# Lab notebook: a minibinder against ribosomal RNA small subunit methyltransferase G

The target is ribosomal RNA small subunit methyltransferase G, an enzyme that methylates a guanine in the small-subunit ribosomal RNA. The site poses a mixed chemical problem. Greasy and aromatic residues (W76, V80, F152) sit among several arginines (R75, R144, R145, R151, R155), with the acid E72 and the polar Q79, Q156 and Q166 nearby. A binder has to cover the greasy surface while giving the positive charges suitable company.

Target sequence: MSFRWVSSSGCRSGGSSRSTRRKRPSRHARSEQTGVRSESVGPHERLRRGLNRIGIELIPAQYEALELYLTELRRWASQVNLTGLRTEEAIIREGFLRSFAHRAAFEPTPLLKAVDVGSGAGFPGLVLKIGYPEIDMTLLEPRRRRATFLRFVIRQLGLTGIQCIQRRVEELCEDAEHRGRYDVAFARAVGPVQEVARMTKPLLKSGGRLILQAGQEARDTLSSLRPALDALGLRVESREAAAPDQGAPPTHLLILAKVDGT

The starting binder is an 82-residue minibinder that meets the site with helix 1, the start of helix 3, the loop after it, and helix 4.

Starting binder sequence: MSEEDRRFNRAIRFLFSLLADVSTKDDAAVEQYLRDSGLSARSRRLMKKAVKIFRDDDIPDDEFQREMERFYREFAEEIDRE

A model of the two together, with the target as the first chain:
């Protein structure tokens, strides 16, 4: 199996450099705390630092793919309502690094069949596919403009073993090609945990799991959620992954395992 | 990246540049943008149709997908003939 990365430089309107001409100050100069910002740190170094904190190592081609993806995210963001993340730093921290943190909740074995429900800008599914190219990934995104963006990036990066399906999850659950076919499902910030679980469970194989990035409210209410999830045939546990940045909170994941017989 | 993938990406990138520069569903503004673009008359007609399809929230998803795929192919072919 070949997981080759493809540069999109021929389709771009130009290569941009940083907006400032100032050389990145040394670490010692930043310790003065005189309003110097870390904006001089490039996206590659931000990614590298955050991935180290999470315990993930990527090869240079994967960094290049993420940087091209970042460029396209920023270019398309105002036109497509892809994400509420407004800055390069926020996209890297909250989009990319928290997506990679989902690695704590699953094993990316060859041909693992995964679906990302309500993929939006591609978080976490597209990010995880870049990091673990052996996954068979489906990005499910019902909004046509977001789906167009995802297909564009997939082609620009030359990714294989991934597709974007423009359908609602309810429709996919009625399709025999998808119902009960997935080892892992992801969903990020797509609604109340119970509703996401109910809508997504029919896609899972026996023994499959749904992995959710949980906000503070879901974490605080986990014990009250457990009976409702048990009634849906889903056993829940929580998992915490390392923070993507110093001073940022850890990434909180809920793992909803499908109980056999459903 | 395949040559077909490059052509697809060029078509959609042009479409999104237009959508970024024309903030409303103003057909006259779209036409003016296209007249200033240097595109052939056929490329302009293809792009006008693509803008209408892309902005139309009521078009069925199957039709949207077919029309956008046709646009990507035909626009790329027309650009290559220049």
């Amino acid at each position: 199996m070949s997981f080759r990365w493809v540069s999109s430089s021929g389709c771009r309107s130009g290569g941009s450099s940083r907006s400032t001409r100032r050389k990145r100050p040394s670490r010692h100069a930043r310790s003065e705390q005189t309003g110097v910002r870390s904006e001089s740190v490039g996206p590659h170094e931000r990614l590298r630092r955050g991935l180290n904190r999470i315990g993930i190592e990527l090869i240079p081609a994967q960094y290049e793919a993420l940087e091209l993806y970042l460029t396209e995210l920023r270019r398309w963001a105002s036109q497509v309502n892809l994400t509420g993340l407004r800055t390069e730093e926020a996209i890297i921290r909250e989009g990319f690094l928290r997506s990679f943190a989902h690695r704590a909740a699953f094993e990316p074995t060859p041909l693992l069949k995964a679906v990302d429900v309500g993929s939006g800008a591609g978080f976490p599914g597209l990010v995880l596919k870049i990091g673990y190219p052996e996954i068979d990934m489906t990005l499910l995104e019902p909004r046509r403009r977001r789906a167009t963006f995802l297909r564009f990036v997939i082609r620009q990066l030359g990714l294989t073993g991934i597709q974007c399906i423009q359908r609602r999850v309810e429709e996919l659950c009625e399709d025999a090609e998808h119902r009960g076919r997935y080892d892992v499902a992801f969903a990020r910030a797509v609604g109340p945990v119970q509703e996401v679980a109910r809508m997504t469970k029919p896609l899972l194989k026996s023994g499959g799991r749904l992995i959710l990035q949980a906000g503070q409210e879901a974490r605080d209410t986990l014990s009250s959620l457990r009976p409702a999830l048990d009634a849906l045939g889903l056993r829940v546990e929580s998992r915490e992954a390392a923070a993507p940045d110093q001073g940022a909170p850890p990434t909180h994941l809920l793992i909803l395992a499908k109980v056999d017989g459903t | 990246m395949s040559e077909e993938d490059r052509r697809f990406n060029r078509a959609i990138r042009f479409l999104f540049s237009l959508l970024a520069d024309v903030s409303t569903k103003d057909d006259a503004a779209v036409e003016q943008y296209l007249r200033d673009s240097g595109l052939s008359a056929r490329s302009r007609r293809l792009m006008k149709k693509a803008v209408k399809i892309f902005r139309d929230d009521d078009i069925p998803d199957d039709e949207f997908q077919r029309e956008m795929e046709r646009f990507y192919r035909e626009f790329a072919e027309e650009i290559d003939r220049e």

Structures and outcomes alike are computed: the effect of each sequence change is inferred from a structure prediction model, and nothing here is measured. Each variant is compared with the parent sequence, meaning the best design so far.

## 1. R13M and D61N

Under R13M and D61N, binding to the target is predicted to be worse. In the parent sequence, binder R13 on helix 1 forms a salt bridge with target E72 and a hydrogen bond to Q156, though it also sits near the like-charged R75. Binder D61 on helix 4 pairs with target R144 and hydrogen-bonds to Q166. With both swaps the model no longer places the binder with confidence, so there are no new contacts to read. Each swap removes a charge that had an opposite partner, which probably matters, but the two are not separated. The parent sequence stays.

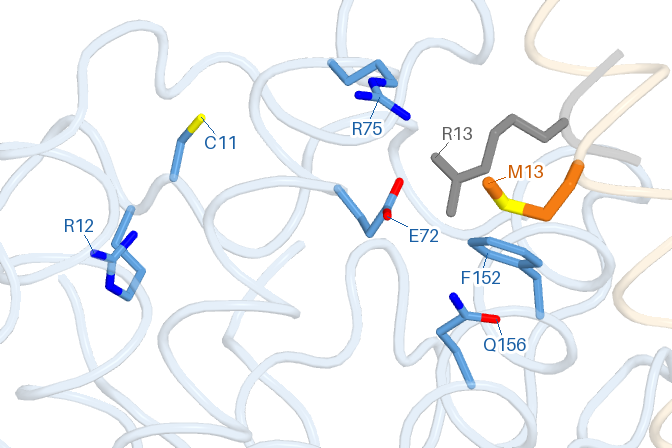
Close-up of R13M, with the old side chain in gray, the new one in orange and target residues in blue, including E72, R75, F152 and Q156. Only one of the repeated predictions is pictured each time, with dashes for its possible hydrogen bonds; some don't hold up in repeat predictions, and the text doesn't count them.

## 2. D5E, I12L, V30I and I59L

The combination of D5E, I12L, V30I and I59L is likely, relative to the running best, detrimental to binding the target. All four swaps are conservative. Binder D5 lies against target R155, I12 lies against F152, and I59 uses its backbone to hydrogen-bond R144; V30, on helix 2, has no steady target contact. The variant gives no reliable placement, and since charge and greasy character are kept throughout, the contacts don't explain the loss. None of the four is carried forward.

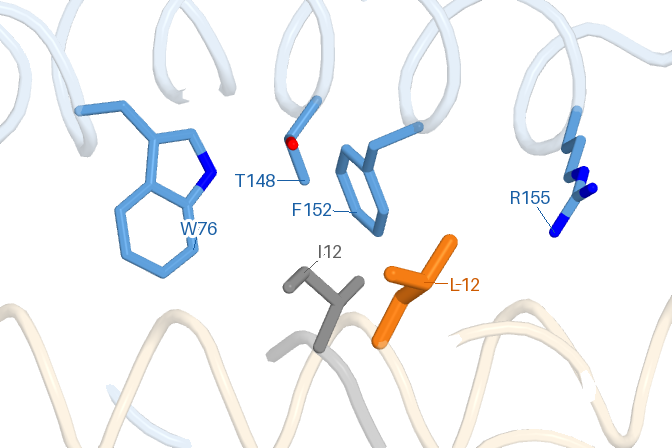
Close-up of I12L, with target residues W76, T148, F152 and R155.

## 3. I12L and F54W

Binding to the target is what is examined for the I12L and F54W variant, and the predicted result is a gain over the running best. Before, binder I12 meets only target F152, and F54, on helix 3, rests on R145 and T148. Now L12 reaches W76, T148 and F152, while W54 keeps its neighbors, adds W76 and V80, and retains its backbone hydrogen bond to R145. The larger aromatic side chain plausibly covers more greasy surface, though the swaps are not tested apart. I12L was also in the losing set above, so its effect may depend on its company. Both swaps join the parent sequence.

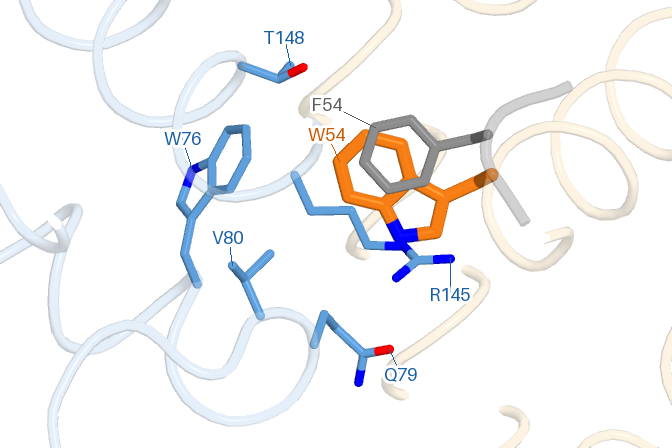
Close-up of F54W, with target residues W76, Q79, V80, R145 and T148.

## 4. L19V, W54A, R55V and I59V

Under L19V, W54A, R55V and I59V, binding to the target is predicted to be far worse. Binder W54 had covered target W76, V80, R145 and T148. L19 grazes Q79, while R55 and I59 give backbone hydrogen bonds to R145 and R144. None of these contacts can be read in the variant, whose placement is uncertain. Alanine is too small to replace tryptophan's contact surface, a likely contributor, but four swaps made together cannot be apportioned. The parent sequence keeps W54.

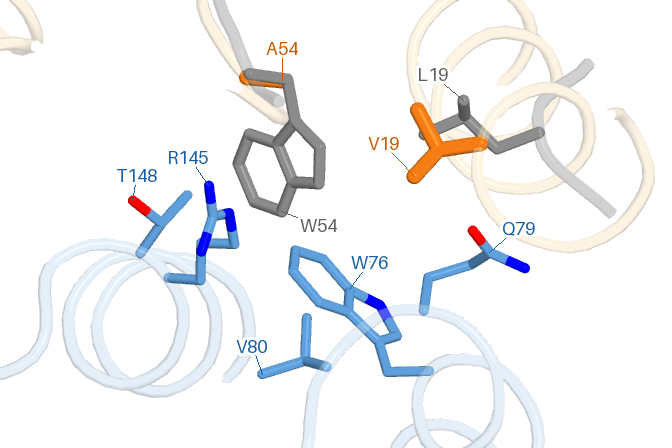
Close-up of W54A and L19V, laid onto the earlier design's pose, with target residues W76, Q79, V80, R145 and T148.

## 5. D5W, R13M, D61E and Q65Y

The set D5W, R13M, D61E and Q65Y is likely, relative to the running best, strongly detrimental to binding the target. In the parent sequence, binder D5 forms a salt bridge with target R155, R13 pairs with E72 and hydrogen-bonds to Q156, and D61 pairs with R144. Q65 only grazes R151 and Q166. The model finds no dependable arrangement for the variant. D61E keeps its negative charge, whereas D5W and R13M each discard a paired one, a plausible but unisolated cause. Nothing is carried forward.

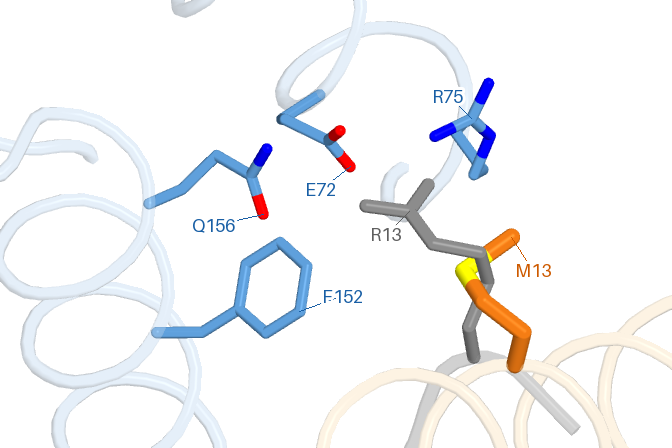
Close-up of R13M, laid onto the earlier design's pose, with target residues E72, R75, F152 and Q156.

## 6. F64L

Binding to the target is what is examined for the F64L variant, and the predicted result is a large loss relative to the running best. Binder F64, on helix 4, lies against target R144. Leucine is also greasy but has no aromatic ring, and with it the interface is no longer confidently modelled. As this swap stands alone, the loss belongs to it. Aromatic rings can interact favorably with arginine's positive charge, so losing the ring is a reasonable inferred cause. F64 remains.

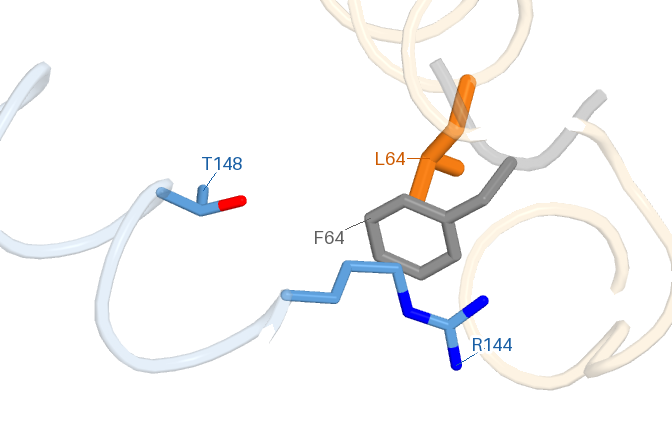
Close-up of F64L, with target residues R144 and T148.

## 7. W54Q and F64Y

Under W54Q and F64Y, binding to the target is predicted to be far worse. Binder W54 spans target W76, V80, R145 and T148, and F64 covers R144. Neither set of contacts survives in a form that can be trusted. Glutamine is polar and lacks tryptophan's aromatic surface, which probably suits W76 and V80 poorly. Tyrosine keeps the ring at position 64 and adds a hydroxyl, and its own effect is hidden by the pairing. The parent sequence is unchanged.

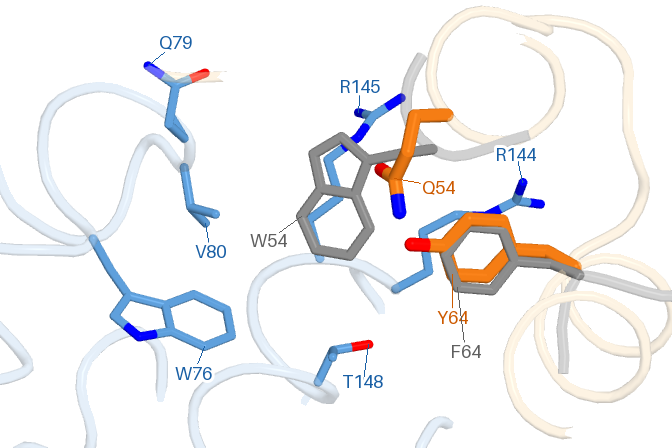
Close-up of W54Q and F64Y, laid onto the earlier design's pose, with target residues W76, Q79, V80, R144, R145 and T148.

## 8. R13A and P60R

The R13A and P60R pair is likely, relative to the running best, detrimental to binding the target. This time the interface can be read. A13 keeps only faint contact with target R75 and F152, so R13's salt bridge to E72 and hydrogen bond to Q156 are gone. At position 60, in the loop before helix 4, arginine touches target R144 as lightly as proline did. The lost polar contacts at 13 and the added positive charge near R144 are both candidate causes, and the pair does not decide between them. Both swaps are dropped.

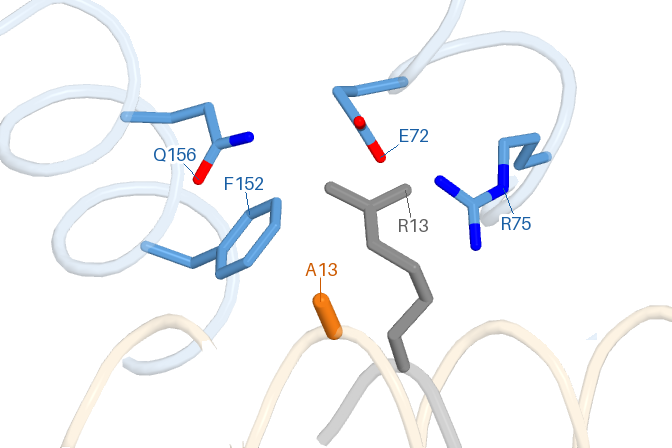
Close-up of R13A, with target residues E72, R75, F152 and Q156.

## 9. T24S, R42E, I59L and F71L

Binding to the target is what is examined for the T24S, R42E, I59L and F71L variant, and the predicted result is a gain over the running best. The swapped positions themselves change little: S24 brushes target Q79, L59 keeps the backbone hydrogen bond to R144, and positions 42 and 71 have no steady target contact before or after. Elsewhere, binder N9 gains a backbone hydrogen bond to Q156, L12 reaches R155, and A20 meets W76. Against that, D5 loses its salt bridge to R155 and R13 loses its own to E72, while R13 also moves away from R75. The contacts don't show which swap helps. All four join the parent sequence.

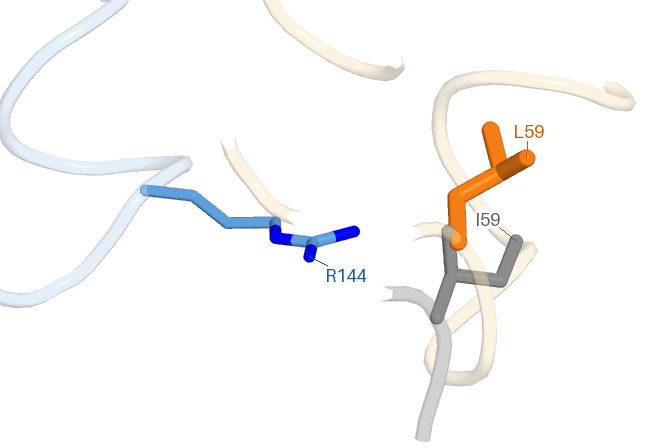
Close-up of I59L, with target residue R144.

## 10. F16T, D21T, D61S and F64L

Under F16T, D21T, D61S and F64L, binding to the target is predicted to be far worse. Binder F16, on helix 1, sits among target W76, T148, F149 and F152. D21 pairs with R75, D61 pairs with R144 and hydrogen-bonds to Q166, and F64 covers R144. The variant has no trustworthy placement. It gives up two aromatic rings and two negative charges facing arginines, so a loss is unsurprising, but its shares cannot be assigned. The parent sequence stands.

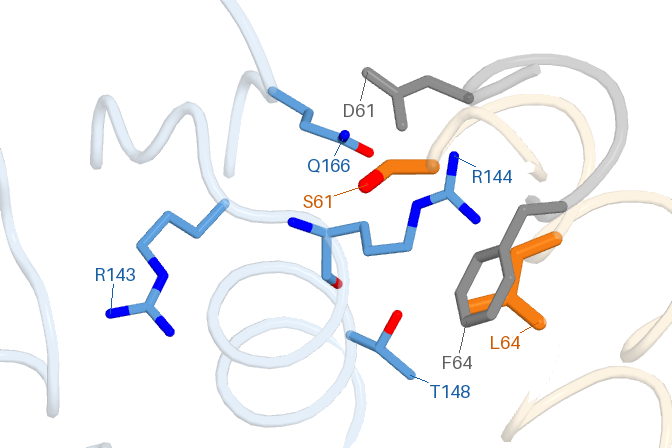
Close-up of D61S and F64L, laid onto the earlier design's pose, with target residues R143, R144, T148 and Q166.

## 11. S23N

The S23N swap is likely, relative to the running best, strongly beneficial for binding the target. Binder S23, in the loop after helix 1, only skims target W76 and Q79. The N23 side chain hydrogen-bonds to the backbone of S78 and rests against Q79. Elsewhere, the N9 side chain gains a hydrogen bond to the backbone of R155, while L19 and A20 lose contact with W76, and A20 also leaves R75. Asparagine is larger than serine and carries a polar amide, which plausibly lets it reach S78. The swap is tested alone, so the gain is its own, and N23 joins the parent sequence.

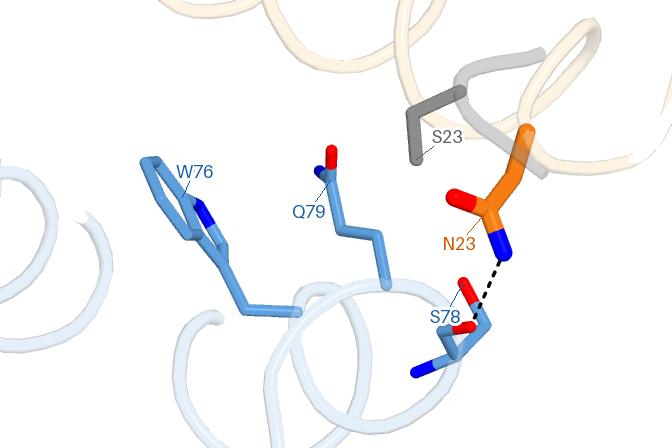
Close-up of S23N, with target residues W76, S78 and Q79.

## 12. F16T and P60D

Binding to the target is what is examined for the F16T and P60D variant, and the predicted result is a large loss relative to the running best. Binder F16 covers target W76, T148 and F152, and its backbone hydrogen-bonds to Q79. P60 lightly touches R144. No firm arrangement emerges after the swaps. An acid near R144 might look helpful on charge alone, so the small, polar threonine in a greasy spot is the likelier culprit, though the pair leaves this open. F16 and P60 stay.

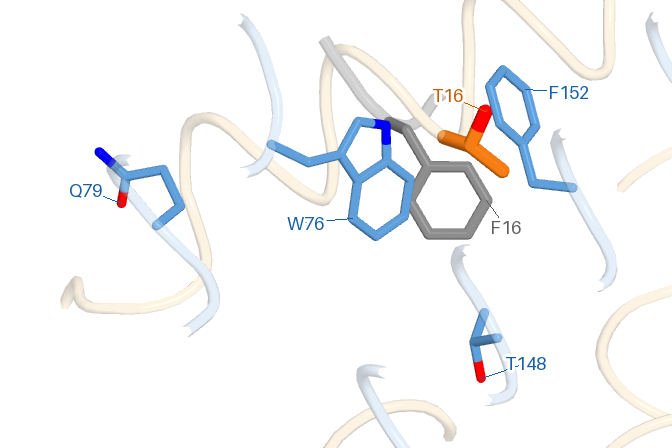
Close-up of F16T, with target residues W76, Q79, T148 and F152.

## 13. F16I and L59Q

Under F16I and L59Q, binding to the target is predicted to be far worse. I16 still meets target W76 and also touches Q79, but it loses T148 and F152 along with the backbone hydrogen bond to Q79. Q59 keeps its backbone hydrogen bond to R144. Binder M1 and D5 now lie against R155, while N9 gives up its contacts with Q156 and its side chain hydrogen-bonds to the backbone of F152 instead of R155. Isoleucine is greasy but smaller than phenylalanine and not aromatic, which may explain the thinner coverage; L59Q could also contribute. The parent sequence is kept.

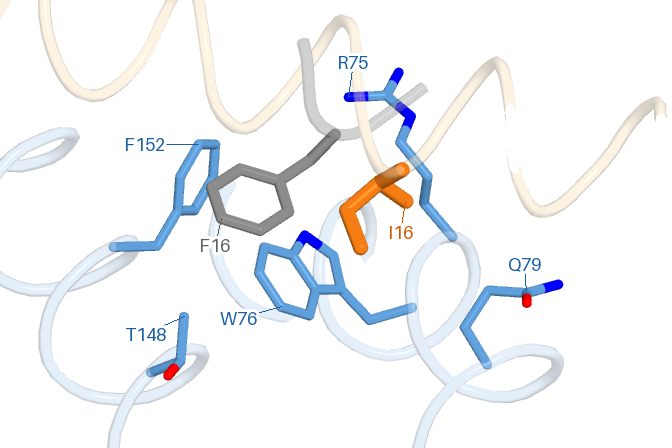
Close-up of F16I, with target residues R75, W76, Q79, T148 and F152.

## 14. Y72F

The Y72F swap is likely, relative to the running best, strongly detrimental to binding the target. Binder Y72, on helix 4, makes only light contact with target T148 and R155. F72 settles against target W5 and T148, and the whole binder shifts. D5 regains a salt bridge to R155, N9 hydrogen-bonds to R155, and L19 meets W76. In exchange, N23 loses its hydrogen bond to the backbone of S78, E69 loses its salt bridge to R155, and R13 leaves Q156. The only chemical change is a lost hydroxyl, and these mixed contacts don't fully explain so large an effect. Y72 stays.

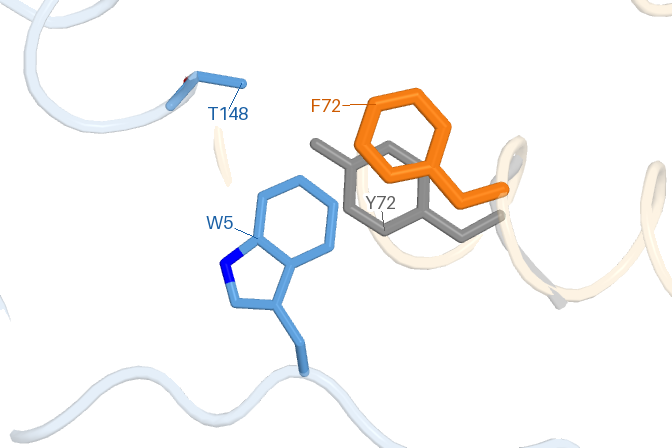
Close-up of Y72F, with the old binder laid onto the new pose and target residues W5 and T148.

## 15. L12F

Binding to the target is what is examined for the L12F variant, and the predicted result is a large loss relative to the running best. F12 touches the same target residues as L12, F152 and R155. The differences lie elsewhere: binder N9 loses its hydrogen bonds to R155 and Q156, and N23 loses the one to S78, while A20 regains R75 and W76. The bulkier ring may nudge the binder away from those hydrogen bonds. L12 remains.

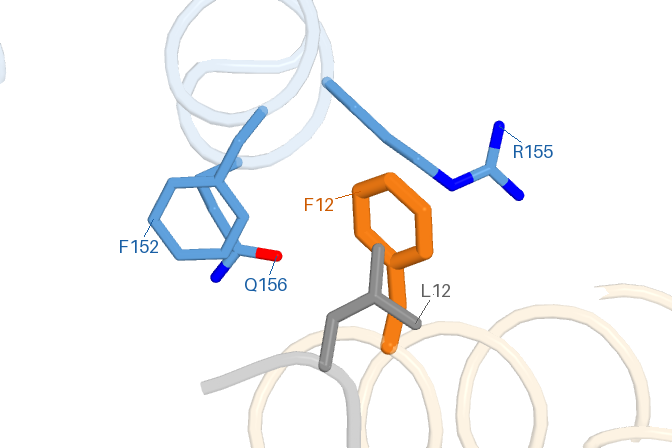
Close-up of L12F, with target residues F152, R155 and Q156.

## 16. W54E and D56K

Under W54E and D56K, binding to the target is predicted to be far worse. Binder W54 covers target W76, V80, R145 and T148, while D56, in the loop after helix 3, hydrogen-bonds to R144 through its backbone. The variant's interface is not confidently resolved. Glutamate puts a charge where an aromatic surface met greasy residues, and lysine brings positive charge toward an arginine; either may hurt. Neither swap is kept.

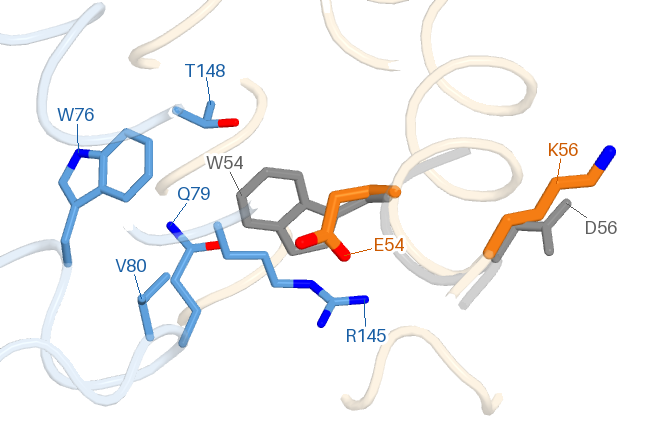
Close-up of W54E and D56K, laid onto the earlier design's pose, with target residues W76, Q79, V80, R145 and T148.

## The best design

The best design is the parent sequence as it stood after S23N. It carries I12L, F54W, T24S, R42E, I59L, F71L and S23N, and is predicted to bind far better than the starting binder.

Final binder sequence: MSEEDRRFNRALRFLFSLLADVNSKDDAAVEQYLRDSGLSAESRRLMKKAVKIWRDDDLPDDEFQREMERLYREFAEEIDRE

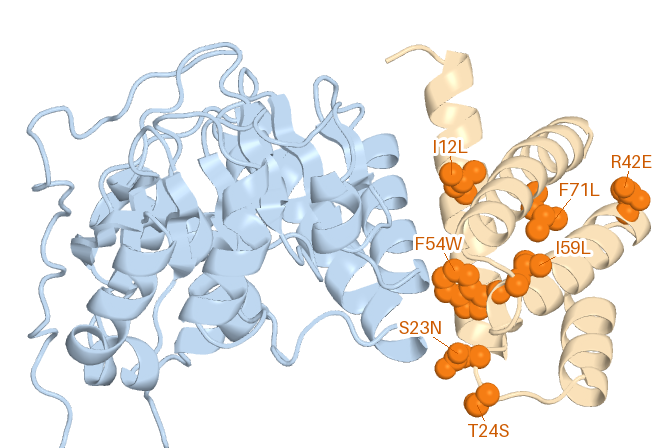
The whole final complex, target in pale blue and binder in pale orange, with the side chains that differ from the start as orange spheres.

## What this target wants from a binder

The predictions favor large aromatic side chains over the greasy surface. Position 54 does best with tryptophan, which covers W76, V80, R145 and T148; alanine, glutamine and glutamate all appear in losing variants, though always with other swaps. Position 16 favors phenylalanine against W76, T148 and F152, with threonine and isoleucine losing in company. Position 64 wants phenylalanine beside R144: leucine loses on its own, while tyrosine remains unresolved.

Position 12 favors leucine. Phenylalanine there is clearly disfavored, so bigger is not always better.

Among the polar positions, asparagine at 23 has the clearest support, through its hydrogen bond to the backbone of S78. Aspartate at 61 suits R144 and Q166, and every replacement tried there sits in a losing set. Arginine at 13 also appears worth keeping, yet its salt bridge to E72 vanished in a variant that improved, so its hydrogen bond to Q156 may matter more. Tyrosine at 72 should stay, even though the reason is unclear.

What to avoid, on these predictions, is shrinking or polarizing the aromatic positions, discarding acids that face arginines, and, more tentatively, adding positive charge near R144. Contacts at the swapped residue are not the whole story either: Y72F and L12F keep or gain local contact, yet both lose hydrogen bonds elsewhere and are predicted to bind far worse.